# Building a binder against the head-tail joining protein, one change at a time

Our target is a viral head-tail joining protein.

Target sequence: MSIFTDAQRKTTEKIQQYGGALRVVRTSPVDEVTGTGGVDTIVGSGKAIQTEYSTRAIDGDKIKVGDKRLLVEASVVLQEDDKVQFAGKIWTVKRIEELNLDGNTRIFAKVQVRA

Starting binder sequence: EDIFERIERALAELLRGLPSDDELRKAARNIVLIVLAFVSPDARLSEPEAKILKDLRDEVKREMDKTDDPEEKEILRIAYKLFDLAVELYEEQQ

Backbone model:
């Protein structure tokens, strides 16, 4: 039964095989005294698969028209309001649902993003 | 019958018969988690997701043909059914 005893590795391999590049962008704090900071840097990268919300799920409140759902490999660390580059666009992370085995091992994340 | 209902029944079948063997039980739970990651009434399956599901279906079939353990075969039979239903869901959404 080796195919499923390491779900994290297996799903990561598949997302990497079929997914697109995702880059996490973070803006450094601005030092008001020196005027330094406020610089965008890439702080993480990995692969993700884009999908769509169903029409019935789009309520204009939690899920808005144009929102996308990403399946993001476990190696990518995300927080709400992070910016990500994916599919030639900049997206804001609105919600993250991590899928964990036994509460400890991340398998991947389902991520709602908004341009 | 609605494909989501067929998938729900197959998931319930798998969870009702969880094996006492730790590795087989872990594998059965992982199958459930993977299916639930891809199958949702709130989202449509994408072409890359369908490719993953087809690959997983084929891998399950290969493992099913290799094993002589009847408990493992039963878990893999249900897993094959689940991934095949998920592929059917993708095709229905097209």
């Amino acid at each position: 039964m080796s195919i499923f005893t390491d779900a994290q590795r297996k799903t990561t391999e598949k997302i990497q095989q079929y997914g697109g590049a995702l880059r996490v962008v973070r803006t450094s704090p601005v030092d008001e005294v020196t005027g330094t900071g406020g610089v965008d840097t890439i702080v993480g990268s990995g692969k993700a698969i884009q999908t769509e919300y169903s029409t019935r799920a789009i309520d204009g409140d939690k899920i808005k028209v144009g929102d996308k759902r990403l399946l993001v490999e476990a190696s990518v660390v995300l927080q709400e309001d992070d910016k990500v580059q994916f599919a030639g666009k900049i997206w804001t992370v609105k919600r993250i649902e991590e899928l964990n085995l036994d509460g400890n091992t991340r398998i991947f994340a389902k991520v709602q993003v908004r341009a | 019958e609605d494909i989501f209902e067929r998938i729900e029944r197959a998931l319930a079948e798998l969870l009702r018969g969880l094996p006492s063997d730790d590795e087989l039980r872990k594998a059965a739970r992982n199958i459930v988690l993977i299916v639930l990651a891809f199958v949702s009434p709130d989202a449509r399956l994408s072409e890359p997701e369908a490719k993953i599901l087809k690959d997983l279906r084929d891998e399950v079939k290969r493992e099913m043909d290799k094993t002589d353990d009847p408990e493992e075969k039963e878990i893999l039979r249900i897993a094959y059914k689940l991934f095949d239903l998920a592929v059917e869901l993708y095709e229905e959404q097209q």

Every structure here, and every verdict on binding, came out of computation; nothing was measured at the bench.

## Helix 2 and the glutamate facing the lysines

The first step made two changes on the binder's helix 2, R29I and F38M. In the starting design, R29 formed a salt bridge, a pairing of opposite charges, with the target's D102, and F38 packed against the target's L71. With both changes in place, the target was predicted to be engaged better than by the starting design. I29 now lay against L101 of the target, and M38 against F108. A few hydrogen bonds elsewhere disappeared, including one from the backbone of the binder's A37 to target R69. Perhaps a nonpolar side chain simply suits a leucine neighbor, but the two changes came together and share the credit. Both were carried forward, and this became the parent sequence.

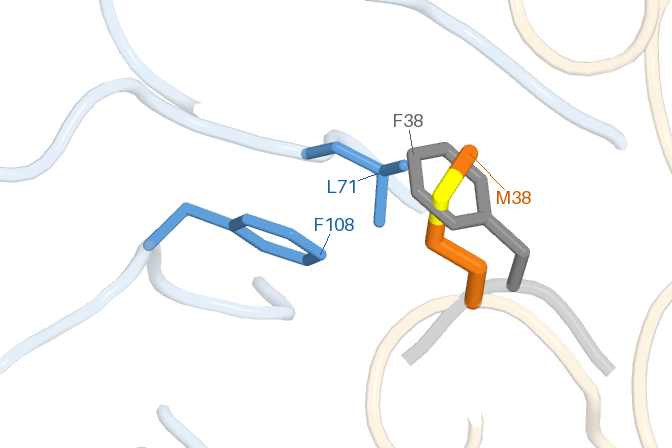
Close-up of F38M near target residues L71 and F108, with the old side chain in gray, the new one in orange and the target in blue. The close-ups each come from a single predicted structure, whose polar contacts are dashed; some don't hold up in repeat predictions, and the text doesn't count them.

The next step paired L33I, on helix 2, with E59Q, on helix 3. L33 sat among the target's L99, L101 and I107, while E59 held salt bridges to two target lysines, K10 and K14. Variant L33I and E59Q on the binder; predicted affinity decreased sharply relative to the parent sequence. The model gave no trustworthy placement for either new side chain. Glutamine is about the size of glutamate but carries no charge, so losing the pairing with the lysines is a likely contributor. The pair was dropped.

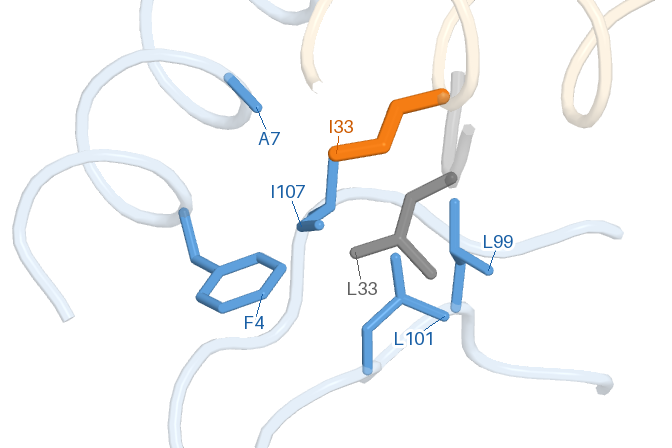
Close-up of L33I, with target residues F4, A7, L99, L101 and I107.

## Helix 3, from Y18 to R69

We stayed on helix 3 for K51W and E63I. K51 rested on the target's Y18, an aromatic residue, and E63 lay against the target's I3. What this pair did, basically, was reduce predicted binding, and by a lot. Again the model couldn't place the new residues with confidence, so there are no new contacts to read. Tryptophan is far bulkier than lysine and may not have fitted beside Y18, though E63I could equally be to blame. The parent sequence stayed as it was.

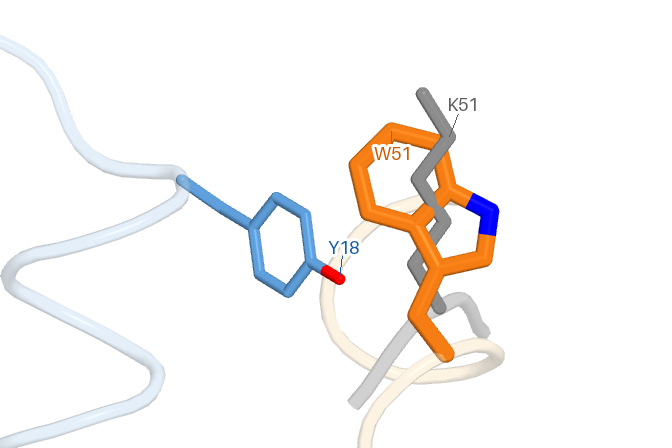
Close-up of K51W beside target residue Y18.

Then came L33H with E59D, returning to two positions we have met. L33 still packed on the target's L99, L101 and I107, and E59 still bridged K10 and K14. The predicted affinity of this variant, set against the parent sequence, came out far behind. H33 only grazed L99, N100 and L101, and D59 made no more than a light touch on K10. The binder's I34 also lost its packing on the target's F4 and T11. Aspartate keeps the negative charge but is shorter than glutamate, so it may not have reached the lysines. These changes were not kept.

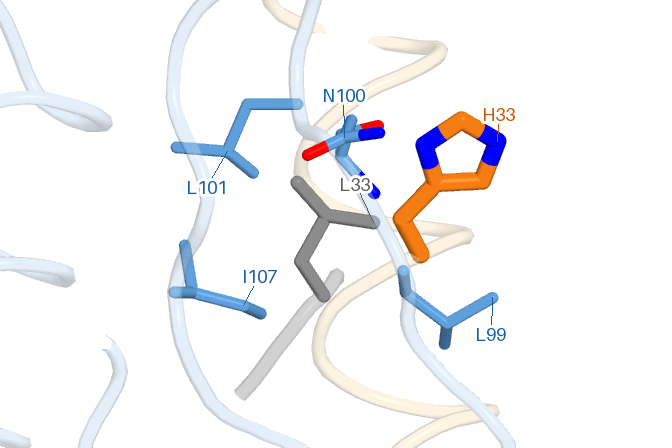
Close-up of L33H, with target residues L99, N100, L101 and I107.

The following step was a single change, E49A, near the start of helix 3. E49 formed a salt bridge with the target's R69 and packed against L71. With E49A in place, the target was predicted to be engaged far worse than by the parent sequence. No dependable placement came back for A49. Because nothing else changed, the loss belongs to this position, and the likely reason is plain: alanine has no charge to offer an arginine. E49 stayed.

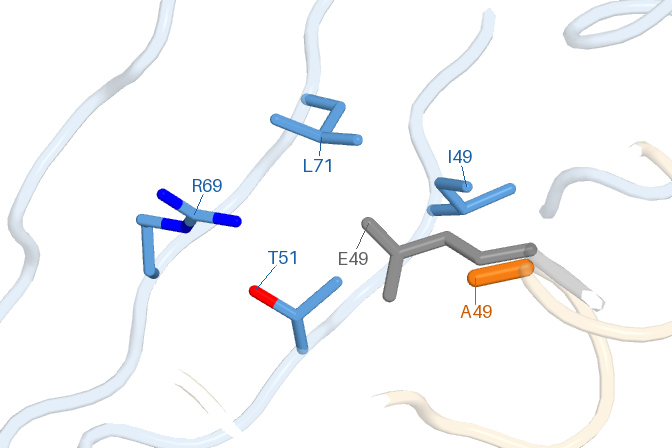
Close-up of E49A, with target residues I49, T51, R69 and L71.

## Helix 2 and the loop after it

Back on helix 2, the next step tried I29L and N30S. I29 packed on the target's L101. Its neighbor N30 used its side chain to hydrogen-bond the backbone of the target's F4, and also packed on A7. Variant I29L and N30S on the binder; expected affinity decreased greatly relative to the parent sequence. L29 kept only a faint touch on L101, and S30 brushed A7 and L101 without the hydrogen bond to F4. Serine is smaller than asparagine and may have been too short for that bond, but the step doesn't separate the two changes. Neither was carried forward.

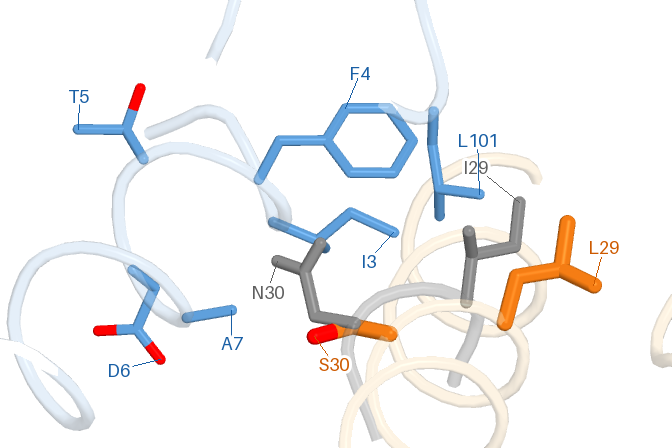
Close-up of N30S and I29L, with target residues I3, F4, T5, D6, A7 and L101.

Next, A43I in the loop between helices 2 and 3 was joined by K51N on helix 3. A43 packed on the target's R69, and K51 on Y18. What this pair did, basically, was boost predicted binding. I43 now reached T51 and Y53 of the target as well as R69, while N51 kept its contact with Y18. The binder's E49 also gained a hydrogen bond to T51, though M38 lost its packing on F108. Isoleucine's larger nonpolar surface probably explains the wider contact at 43; how much each change gave to the gain can't be told from this step. Both went into the new parent sequence.

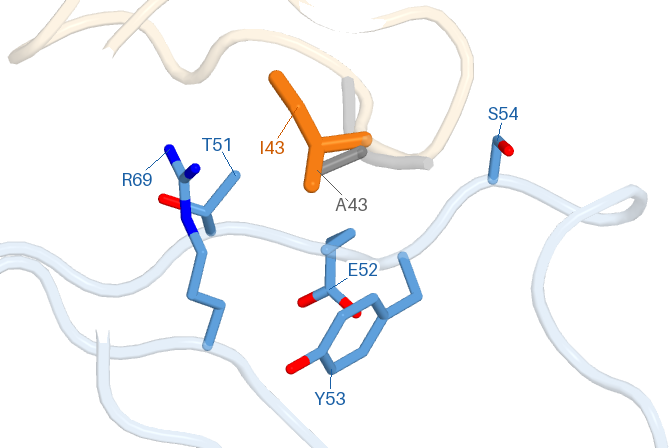
Close-up of A43I, with target residues T51, E52, Y53, S54 and R69.

The step after that combined A37I, on helix 2, with E49V, on helix 3. A37 was a small residue packed against the target's L99 and F108. E49 held its salt bridge to R69, a hydrogen bond to T51, and packing on I49, T51 and L71. The predicted affinity of the variant, set against the parent sequence, came out far behind. Neither new side chain could be placed reliably. Valine, like the alanine tried earlier, cannot pair with R69, which fits the loss; what A37I added is unknown. The parent sequence didn't move.

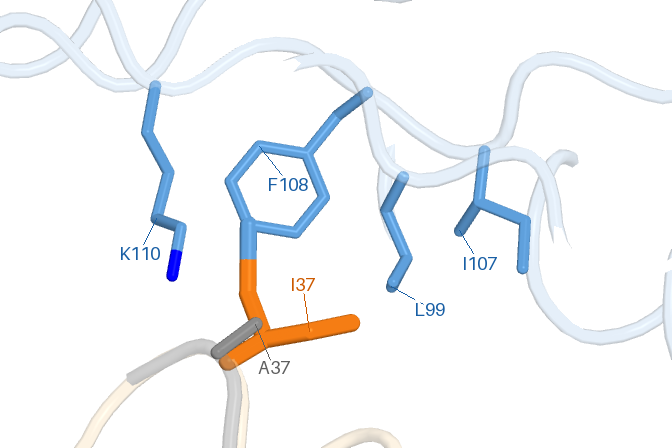
Close-up of A37I, with target residues L99, I107, F108 and K110.

A third look at position 33 brought one change alone, L33G, in the middle of helix 2. By now L33 packed only on the target's L101. With L33G in place, the target was predicted to be engaged better than by the parent sequence. G33 itself barely met L99 and L101, but its surroundings changed: the backbone of A37 gained a hydrogen bond to the target's K110, and the backbone of M38 gained one to R69. Glycine has no side chain, and the freed space may have let these neighbors settle. L33G was carried forward.

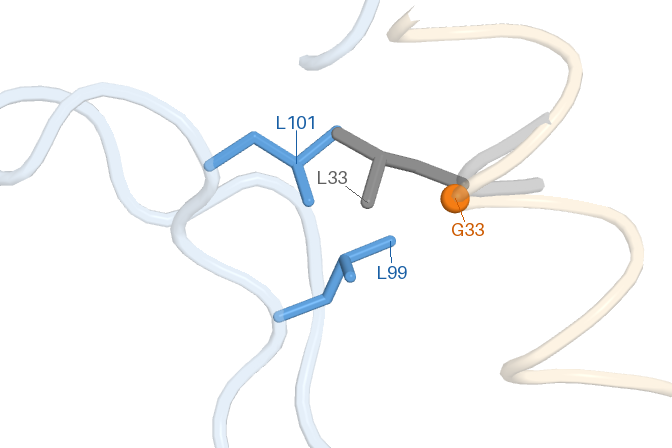
Close-up of L33G, with target residues L99 and L101.

## The loop, and the charged side of helix 3

The loop came up again with I43V, alongside L76I on helix 4. I43 packed on the target's T51, Y53 and R69, and L76 on M1. Variant I43V and L76I on the binder; predicted affinity roughly matched that of the parent sequence. V43 kept all three partners and I76 kept M1. Nearby, the binder's E63 picked up packing on M1 while I75 lost it. Both swaps exchange one nonpolar side chain for a similar one, which probably explains the small effect. With no gain, the parent sequence was retained.

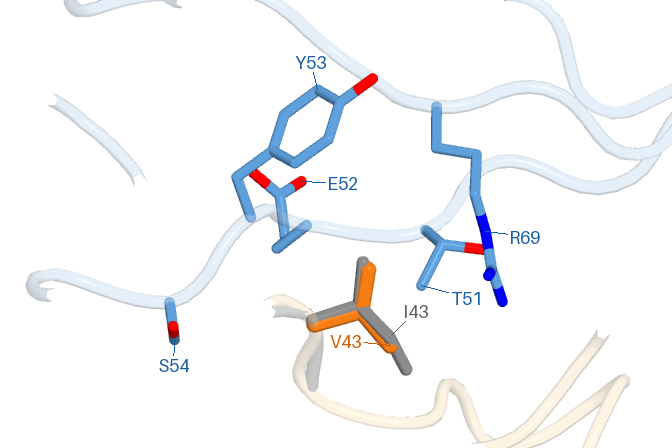
Close-up of I43V, with target residues T51, E52, Y53, S54 and R69.

R44H, in the same loop, was then tried with E59D. R44 shared a backbone-to-backbone hydrogen bond with the target's E52 and packed on S54; E59 bridged K10 and K14. What this pair did, basically, was reduce modelled binding by a wide margin. H44 kept both of its contacts. D59 kept its salt bridge to K10 but lost the one to K14, and the binder's N30 lost its hydrogen bond to the backbone of F4. The shorter aspartate again looks the likelier weak point, though R44H isn't cleared. Both changes were set aside.

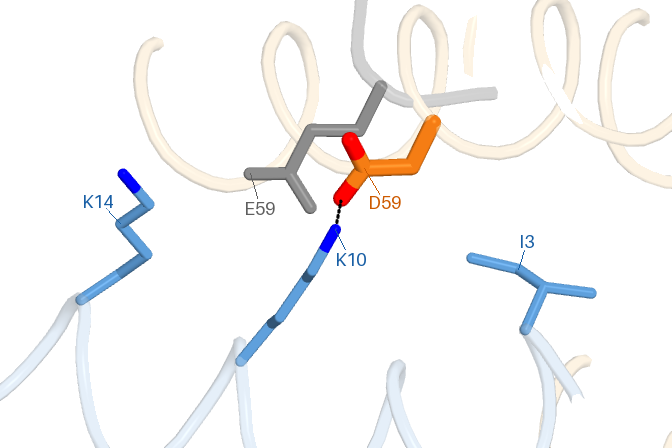
Close-up of E59D, with target residues I3, K10 and K14.

Next up were L24I, at the beginning of helix 2, and D55M, on helix 3. L24 packed on the target's M1. D55 formed a salt bridge with K14 and a hydrogen bond to Y18, and packed on both. The predicted affinity of the variant, set against the parent sequence, came out far behind. I24 only skimmed F4, and M55 lay along K10 and K14. Methionine is uncharged, so it could touch the lysines but not pair with them, a probable cost; L24I may have added its own. The parent sequence stood.

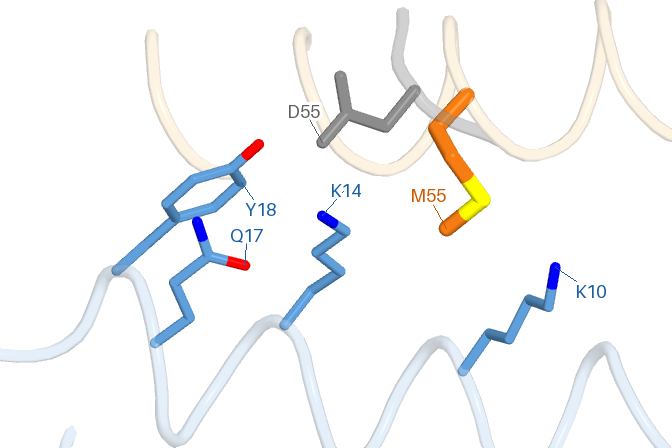
Close-up of D55M, with target residues K10, K14, Q17 and Y18.

E59 was changed once more, this time by E59R, with E72D on helix 4. E59 still bridged K10 and K14, while the side chain of E72 hydrogen-bonded the backbone of the target's M1 and packed on it. With both changes in place, the target was predicted to be engaged far worse than by the parent sequence. The model offered no reliable placement for either residue. Arginine is positive, as the lysines are, so repulsion is a reasonable guess, with E72D's share unknown. Neither was kept.

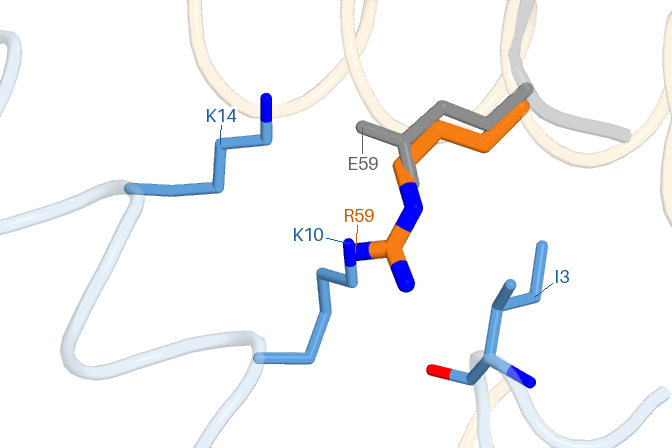
Close-up of E59R laid onto the earlier design's pose, with target residues I3, K10 and K14.

## Positions 51 and 37, and the helix near M1

The next step joined L36D, on helix 2, to N51K, which put the original lysine back on helix 3. L36 only lightly touched the target's K110, and N51 packed on Y18. Variant L36D and N51K on the binder; expected affinity decreased heavily relative to the parent sequence. D36 made no lasting contact with the target, while K51 still packed on Y18. Farther off, the binder's L24 and A27 lost their packing on M1. The contacts don't say which change did the harm, and the parent sequence was left alone.

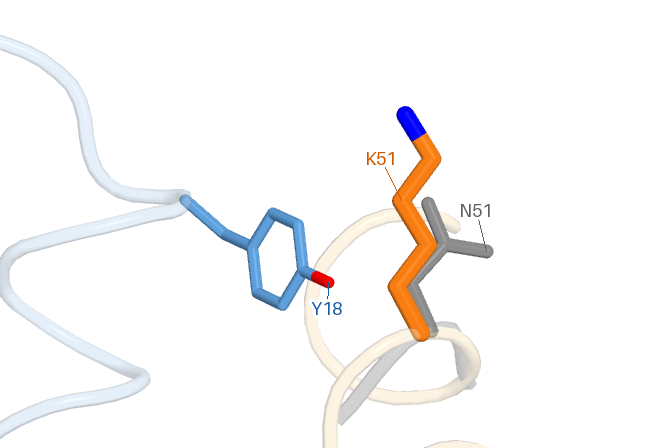
Close-up of N51K beside target residue Y18.

A37I then returned, now with I52Y on helix 3. The backbone of A37 held hydrogen bonds to the target's R69 and K110, and its small side chain packed on L99, F108 and K110. I52 packed on K14 and Y18. What this pair did, basically, was reduce predicted binding, again by a lot. No trustworthy placement emerged for either side chain. Both replacements are larger, so crowding is a fair suspicion, but the step can't say at which position. A37 and I52 stayed.

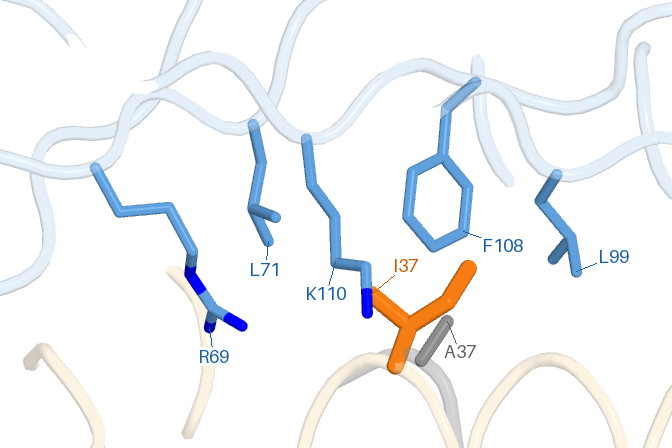
Close-up of A37I laid onto the earlier design's pose, with target residues R69, L71, L99, F108 and K110.

N51K was next tested alone. As before, N51 packed on the target's Y18. The predicted affinity of the N51K variant, set against the parent sequence, came out far behind. Yet K51 still packed on Y18, and no other contact was seen to change, so the contacts don't explain the drop. One possibility is that another positive charge is unwelcome with the target's K14 in the neighborhood. N51 remained.

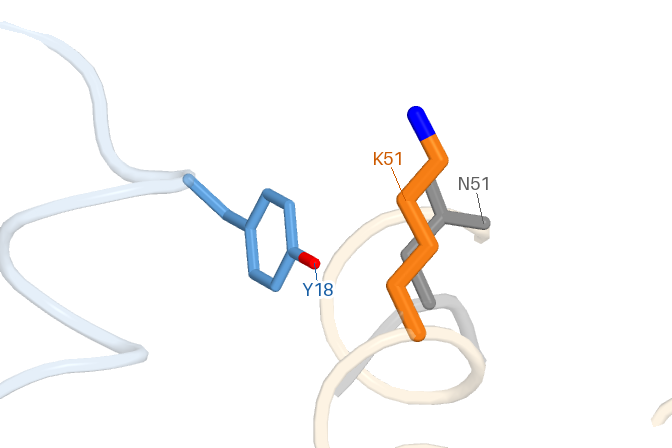
Close-up of N51K, tested alone, beside target residue Y18.

The step that followed paired E23L, at the start of helix 2, with F83W, on helix 4. E23 hardly touched the target's T5, and F83 packed on F4. With both changes in place, the target was predicted to be engaged far worse than by the parent sequence. L23 made slight contact with M1, and W83 found no steady partner. N30 also lost its hydrogen bond to the backbone of F4. Tryptophan's extra bulk may not suit the spot beside F4, though E23L could share the blame. Both were discarded.

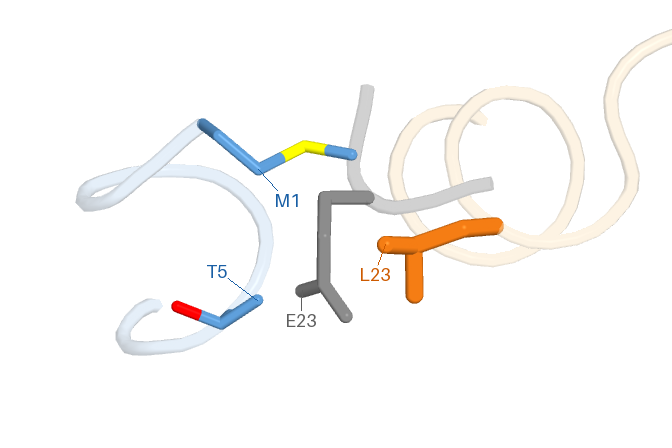
Close-up of E23L, with target residues M1 and T5.

Then came L76F, alone on helix 4, where L76 packed on the target's M1. Variant L76F on the binder; predicted affinity roughly matched that of the parent sequence. F76 merely brushed S2. L24 and A27 lost their packing on M1, and E72 lost its hydrogen bond to M1's backbone. Why the prediction held steady despite those losses isn't clear from the contacts. The parent sequence was kept.

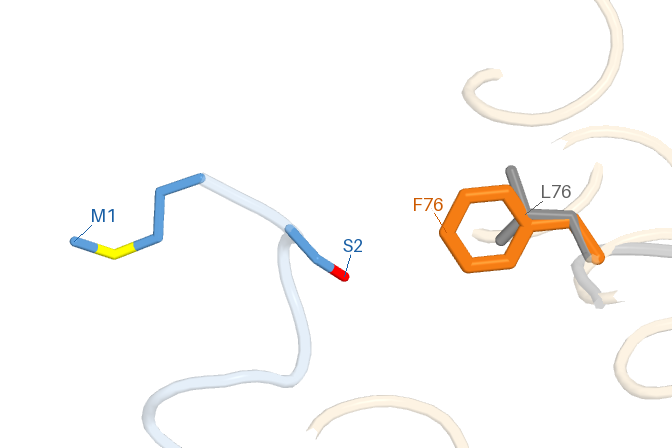
Close-up of L76F, with target residues M1 and S2.

## The design that came through

The best design overall was therefore the parent sequence carrying R29I, F38M, L33G, A43I and K51N. It was predicted to bind far better than the starting design.

Final binder sequence: EDIFERIERALAELLRGLPSDDELRKAAINIVGIVLAMVSPDIRLSEPEANILKDLRDEVKREMDKTDDPEEKEILRIAYKLFDLAVELYEEQQ

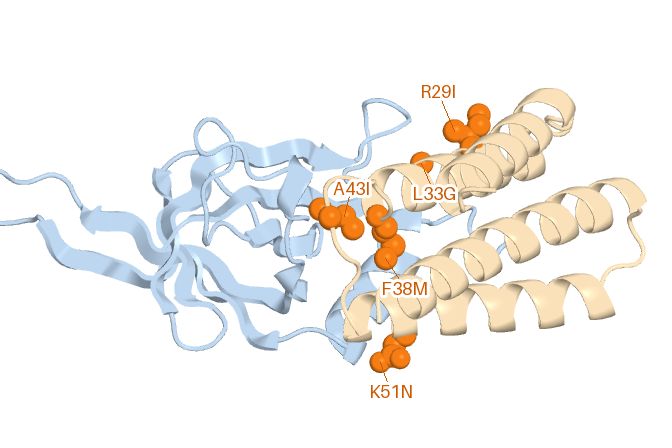
The whole final complex, with the target in pale blue, the binder in pale orange, and the side chains that differ from the start as orange spheres.

## What this target wants from a binder

The predictions favor acidic side chains on helix 3, facing the target's basic residues. E49, opposite R69, has the clearest support: alanine alone cost a great deal, and valine failed in company. At 59, opposite K10 and K14, glutamine, aspartate and arginine all came with large losses, always beside another change, so a full-length glutamate is a strong suggestion rather than a proven need. D55, near K14 and Y18, probably belongs with them.

Along helix 2, the predictions favor little bulk at 33, where glycine alone helped, and probably at 37, where isoleucine failed twice in company. N30, with its hydrogen bond to F4's backbone, also looks worth keeping. In the loop, a branched nonpolar residue at 43, isoleucine or valine, suits the patch formed by T51, Y53 and R69. At 51, asparagine is favored over lysine, although both touch Y18.

Near M1, position 76 tolerated isoleucine and phenylalanine, so it seems a freer place to vary. What to avoid, on these predictions, is removing or reversing the acidic charges, adding bulk at 37, and restoring lysine at 51. And a kept contact is no guarantee: K51 still met Y18, and the predicted binding fell all the same.